The target is an HD family hydrolase.

Target sequence: MSFIQTLSGKHFDYLNAQTDDVDIEDIATALSNICRFAGHLPEFYSVAQHSVLCSQIVPQEYAFEALMHDAAEAYCQDIPAPLKRLLPDYRRIETLVDDLIRSKFGLPLHQSDLVKYADLTMLATERRDLEIDDGTPWLILEGVPASDLIQVVPLRPGQAYGLFMKRFNELSEARQ

Starting minibinder, 78 residues: MNELVKKVVAEAAKQFFEDLKEKGINPKDPLATYHAMYEALKKIVKKYKDELTADDKSEILKEMLKLFYELLKEVKKQ

Structure prediction before any mutation:
């Protein structure tokens, strides 16, 4: 069988899923329970919290896309980039899941450059604040300033879920 | 918007445009201008250190992002 069961009781089939199989509360639940950096942190820090923070550092017109930019990880997990580069079949399936989610929520098919840059800014900020900067240069962060207007303070899964759903509702209403 | 936030936004906007000119940053390059905005904010927020509440910082960022978006729209017309 090529499906997983989500908390809402849906069977998400990676090869045959349709937009009705995608549920925002399943996404928020999963992202709030997924730790960034493959869990190599002194404290839990979720993809959901990362997504909310990304939505707060872009112009309002990009905020919903930023909030949702990692939503495919609700079904595919947050795989570190070095490992993902070794897994072409995973990347192909992750793209299919991402395309499906983007279709459901009316997002651009391709991630906006500004959202990519915000993600890098947040990565720099997270590296500063989460005690994971040992002084070794990360090439992907070369020339990328961390934000002095944000302090990343890790939240528990339930708190991150609440913030994600609140932000989703705010931004969905603004798009109407 | 309180008076301190208004003052900081005005200073950060001035710093941002000065930095674009001084560093020769192409305003049609959205990555370079986005990062320049954050570098300008870093300079100005540092001047005000503990005077800014978390709500103040959030409002400052929101206003600077509006200015940045207006810049993107303006250069797109050219």

All structures and binding outcomes here are computational predictions, and none has been measured.

## Variant 1: E39A and K42R

In the E39A and K42R variant, predicted recognition of the target is far poorer than in the starting design. On the binder's helix 2, E39 originally touches target P145 and K42 lies against target D148. With one shortened and the other given a bulkier charged tip, no reliable bound structure emerges. Either change could be responsible, and the starting design remains the current lead.

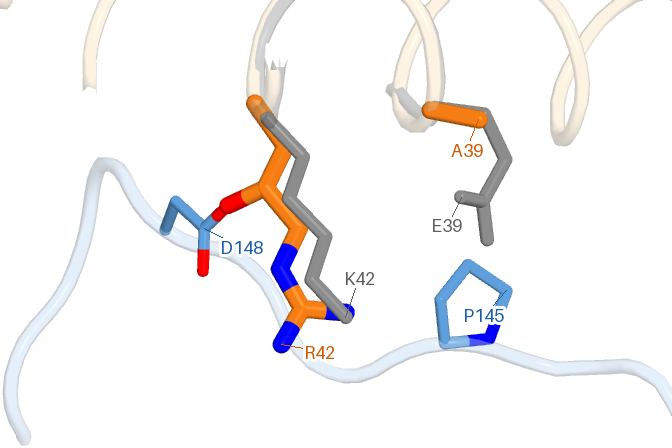
E39A and K42R beside target P145 and D148, with old side chains in gray, new ones in orange and target residues in blue. Throughout, dashed lines are the polar contacts of just the one model drawn; the description keeps to bonds found in a majority of the models.

## Variant 2: Y69N

If Y69N is introduced, binding is predicted to improve greatly. The tyrosine on binder helix 3 rests against target P59, E61 and Y62. Asparagine keeps P59, adds Q60 and hydrogen-bonds to the backbone of E61. Binder Y34 and L72 also gain contact with P59, though contacts with target A118 and P145 are lost. A small polar side chain may let the helix settle closer here. This becomes the current lead.

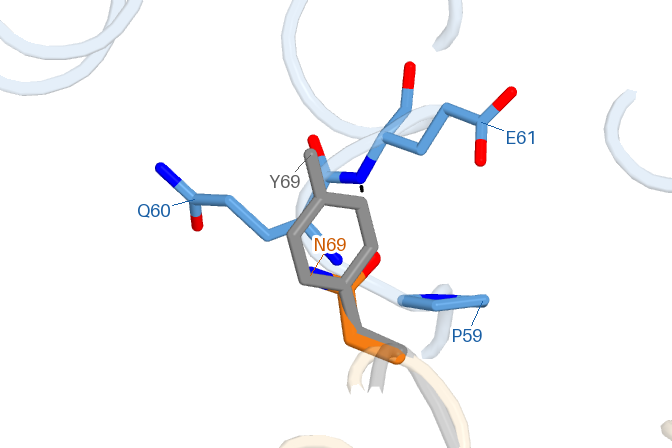
Y69N with target P59, Q60 and E61, the old binder overlaid on the new pose.

## Variant 3: L41F and K57R

L41F with K57R makes for a far worse predicted binder than the current lead. Binder L41 and K57 reach target L149 from helices 2 and 3. Enlarging both might crowd that loop residue, but the variant has no dependable pose to confirm it. Both changes are dropped.

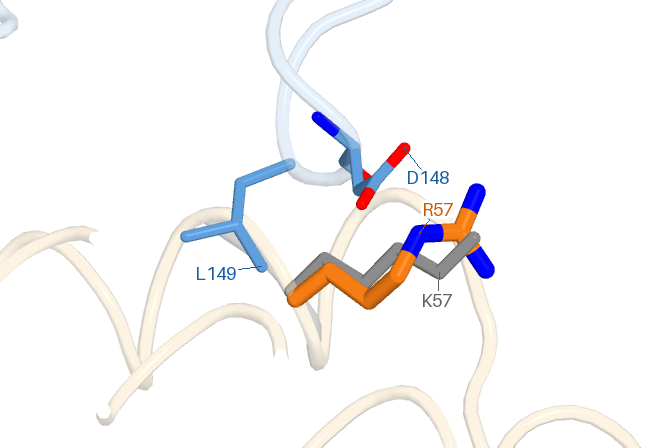
K57R near target D148 and L149, the variant overlaid on the earlier pose.

## Variant 4: S58A and F68Y

With S58A and F68Y, modelled recognition is much poorer. On the lead's helix 3, S58 only grazes target L149, while F68 makes nonpolar contact with target P59 and L114. The variant cannot be placed with confidence, so the two effects cannot be separated. Neither change is kept.

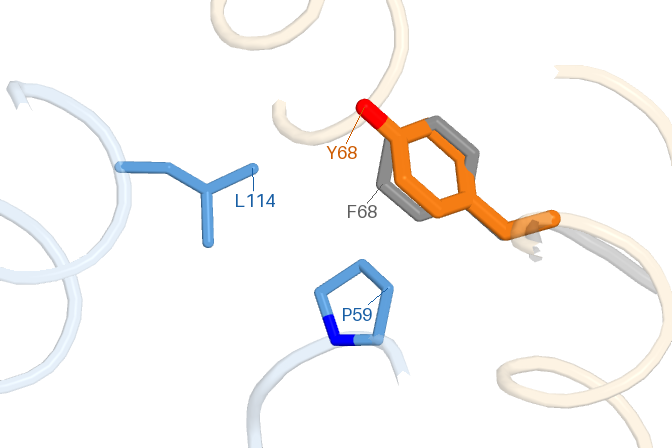
F68Y with target P59 and L114.

## Variant 5: Y34F

Introducing Y34F is predicted to impair binding severely. On binder helix 2, phenylalanine keeps the ring's contacts with target P59, L114 and Y117 and adds V58. Lacking the hydroxyl, however, it loses the hydrogen bond to target I57's backbone, which probably helps fix the ring in place. Binder N69 also loses a contact with target Q60. Tyrosine stays.

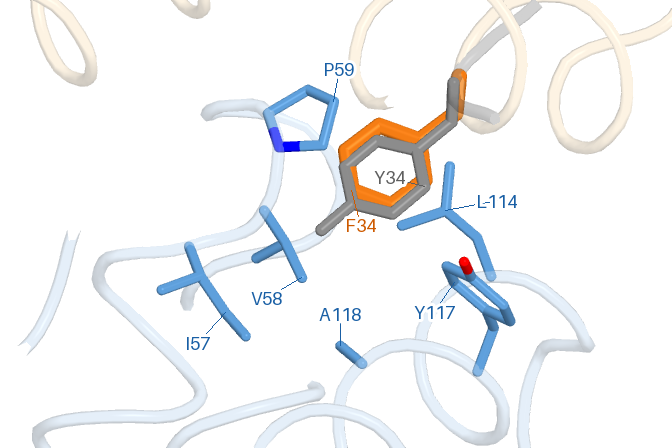
Y34F among target I57, V58, P59, L114, Y117 and A118.

## Variant 6: L65F

Against this target, L65F makes for a much weaker binder in the model. The helix 3 leucine fits against target I57, V58 and P59, whereas phenylalanine yields no trustworthy complex. A larger, rigid ring may not fit that space, and the lead keeps leucine.

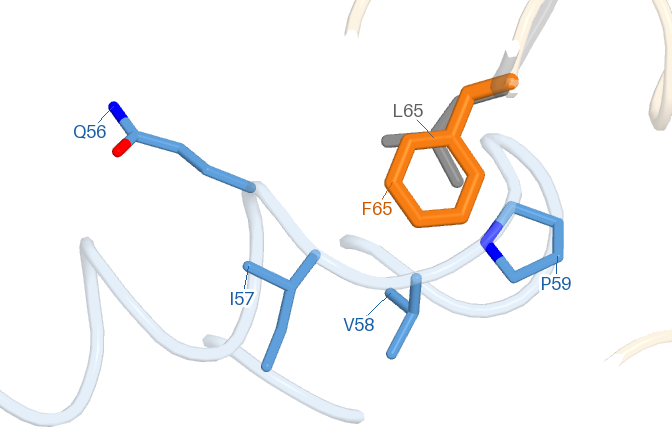
L65F alongside target Q56, I57, V58 and P59.

## Variant 7: L72Y

In the L72Y variant, computed recognition is poorer than in the current lead. Leucine on helix 3 touches target P59 and Y62, but tyrosine meets E61 instead. Binder N69 loses its P59 contact and its hydrogen bond to E61, and binder F68 leaves target L114. The bigger side chain seems to unsettle its neighbours, and it is not kept.

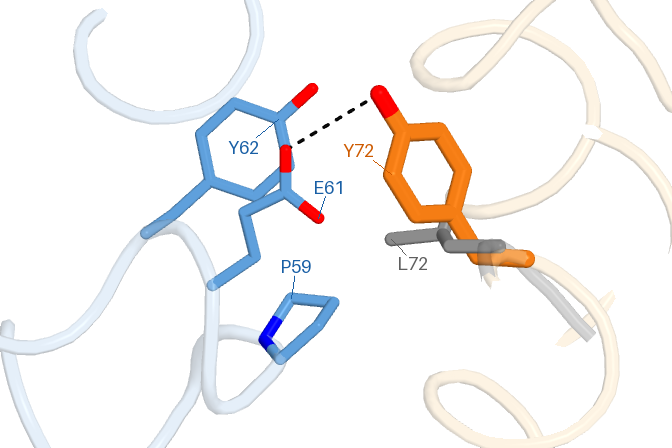
L72Y with target P59, E61 and Y62.

## Variant 8: Y34I

If Y34I is introduced, the expected result is a large loss of binding. Isoleucine has neither the hydroxyl that bonds to target I57 nor the ring that spans P59, L114 and Y117, and no convincing pose remains. As with Y34F, hydrophobicity alone appears insufficient, so Y34 stays.

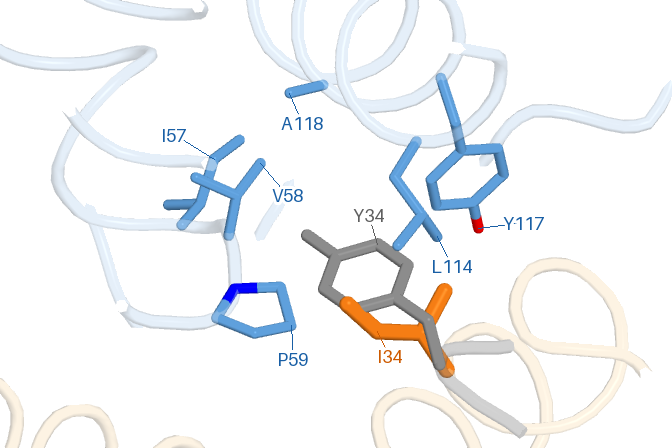
Y34I among target I57, V58, P59, L114, Y117 and A118.

## Variant 9: L41E

L41E makes for a better predicted binder. Glutamate still touches target L149, so the local contact does not explain the gain. One turn away on helix 2, binder Y38 gains contacts with target Y117 and T121 and a hydrogen bond to P145's backbone. These may outweigh losses on helix 3, where F68, N69 and L72 give up interactions with target L114, E61 and Y62 respectively. L41E joins Y69N in the current lead.

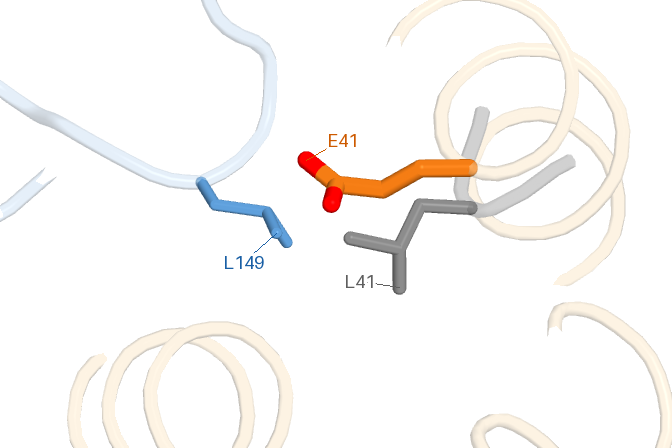
L41E next to target L149.

## Variant 10: F68W

With F68W, predicted recognition falls far below that of the current lead. Binder F68 sits against target P59, and tryptophan's double ring may be too large there, though no reliable pose is available to check. The change is discarded.

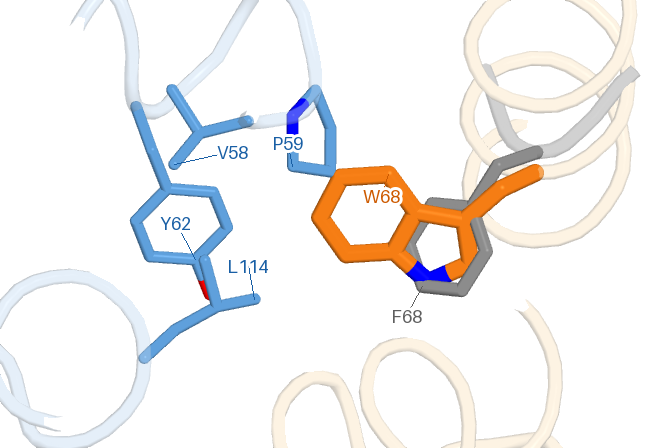
F68W with target V58, P59, Y62 and L114, the variant overlaid on the earlier pose.

## Variant 11: K57R

If K57R is introduced alone, modelled binding suffers badly. Arginine keeps the contact with target L149 and adds a hydrogen bond to D148's backbone. Farther along helix 3, however, binder N69 loses the bond it makes in the lead to target Q60's backbone. A local gain may come at the cost of the helix's overall fit. Lysine stays.

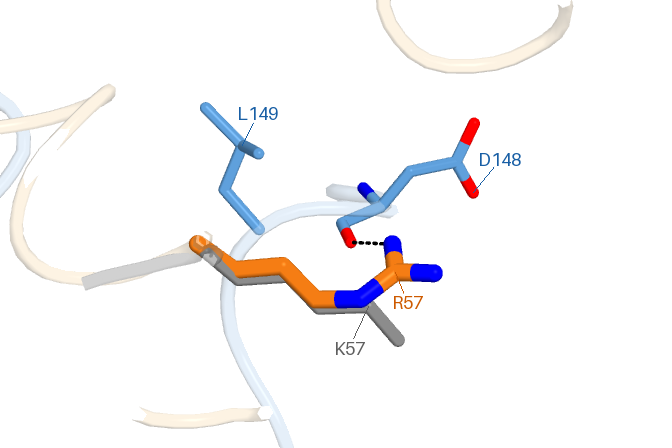
K57R with target D148 and L149.

## Variant 12: K57L and N69Y

Together, K57L and N69Y make for a far worse computed binder, with no credible pose. They replace the lysine lying against target L149 and the asparagine bonded to target Q60. Reversing Y69N plausibly contributes, but K57L may too. Neither is carried forward.

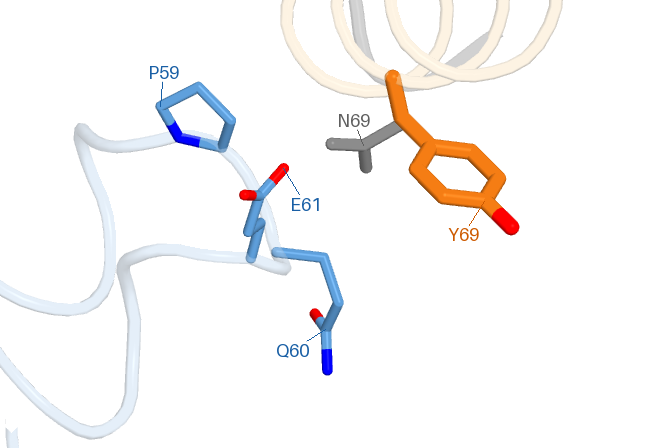
N69Y near target P59, Q60 and E61, the variant overlaid on the earlier pose.

## Variant 13: D56E and I60V

In the D56E and I60V variant, recognition is predicted to be much poorer. On the lead's helix 3, D56 has no consistent target partner, while I60 touches target L149. Valine might fall short of that leucine, but the pose is too uncertain to assign a cause. The lead is unchanged.

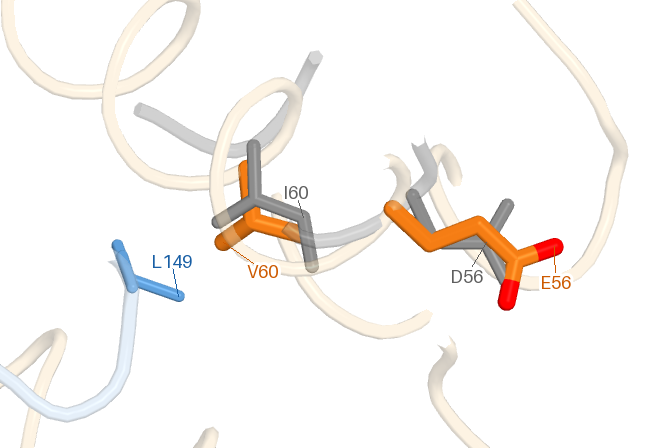
D56E and I60V with target L149, the variant overlaid on the earlier pose.

## Variant 14: F68Y

Introducing F68Y alone sharply impairs predicted binding. Both rings touch target P59, so the contacts do not explain the loss. Tyrosine and tryptophan each add bulk and a polar group, which this position may not tolerate. Phenylalanine is retained.

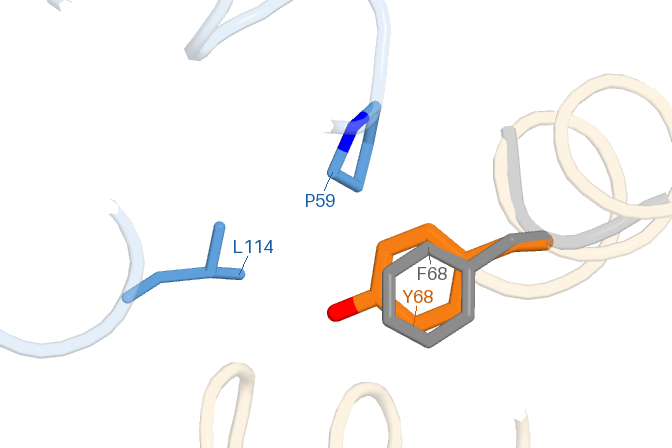
F68Y beside target P59 and L114.

## Variant 15: H35I

H35I makes for a better binder in the model. On helix 2, histidine and isoleucine both touch target Y117. With the partner unchanged, one possible reason is that a fully nonpolar side chain suits that aromatic ring better. H35I enters the current lead.

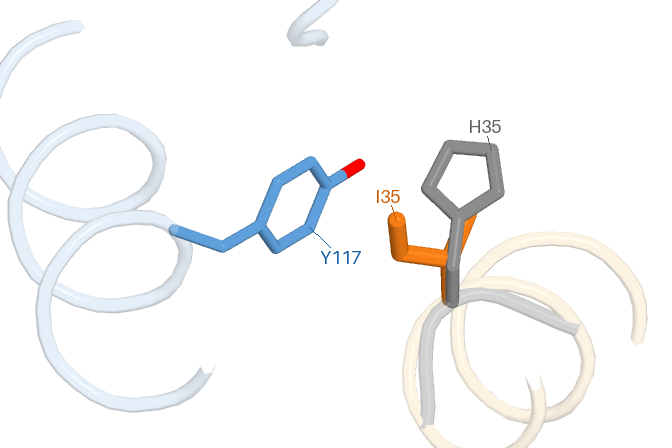
H35I against target Y117.

## Variant 16: P30K and Y38M

With P30K and Y38M, predicted recognition improves over the current lead. On helix 2, P30 only brushes target Y62 and L114, whereas lysine forms a salt bridge with target E61, which binder K76 gives up. M38 keeps target Y117 but sheds tyrosine's other contacts, including backbone hydrogen bonds to target P145, A146 and S147. The new charge pairing may compensate, but neither change can be credited alone. Both are kept.

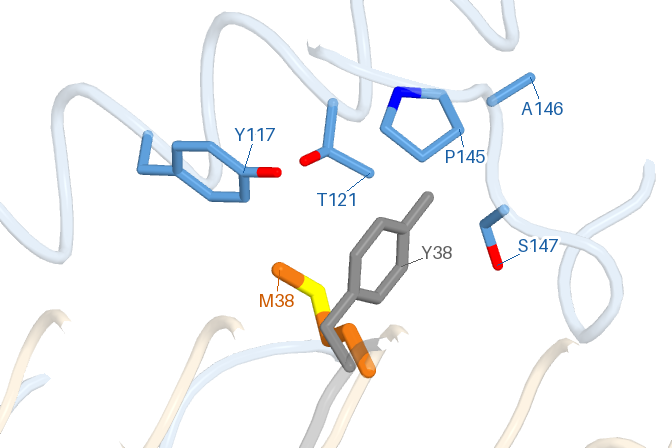
Y38M with target Y117, T121, P145, A146 and S147.

## The resulting design

The best design carries P30K, H35I, Y38M, L41E and Y69N. It is predicted to bind far better than the start, with a confidently modelled interface.

Final sequence: MNELVKKVVAEAAKQFFEDLKEKGINPKDKLATYIAMMEAEKKIVKKYKDELTADDKSEILKEMLKLFNELLKEVKKQ

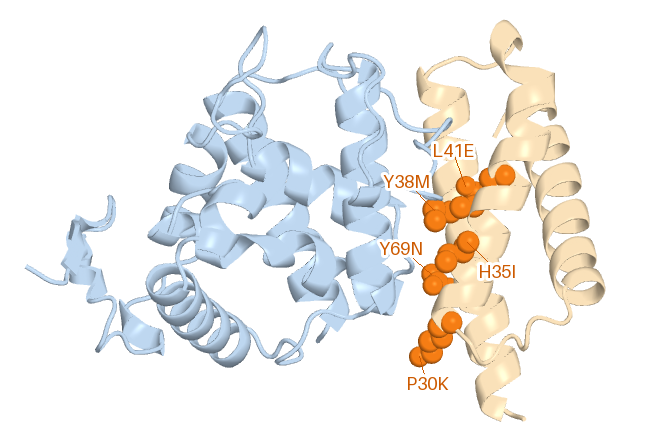
The final complex, with the target in pale blue, the binder in pale orange and side chains that differ from the start as orange spheres.

## What this target wants

The predictions favor two binder helices presenting closely fitted nonpolar side chains, with a few hydrogen bonds to the target's backbone. Around target I57 to Q60, that means tyrosine at binder position 34, for both ring and hydroxyl, leucine at 65, phenylalanine at 68 and a small polar asparagine at 69.

Target Y117 is met by nonpolar binder residues L31, I35 and M38, and target L149 by binder V45, K57, I60 and L61. Binder K30 and K42 supply positive partners for target E61 and D148, though neither is tested alone. At binder position 41, glutamate is preferred to leucine.

The predictions argue against removing the binder's Y34 hydroxyl, putting larger aromatics at 65, 68 or 72, or using arginine at 57. They also favor judging the interface as a whole, since a variant can gain a hydrogen bond and fare worse, or lose several and fare better.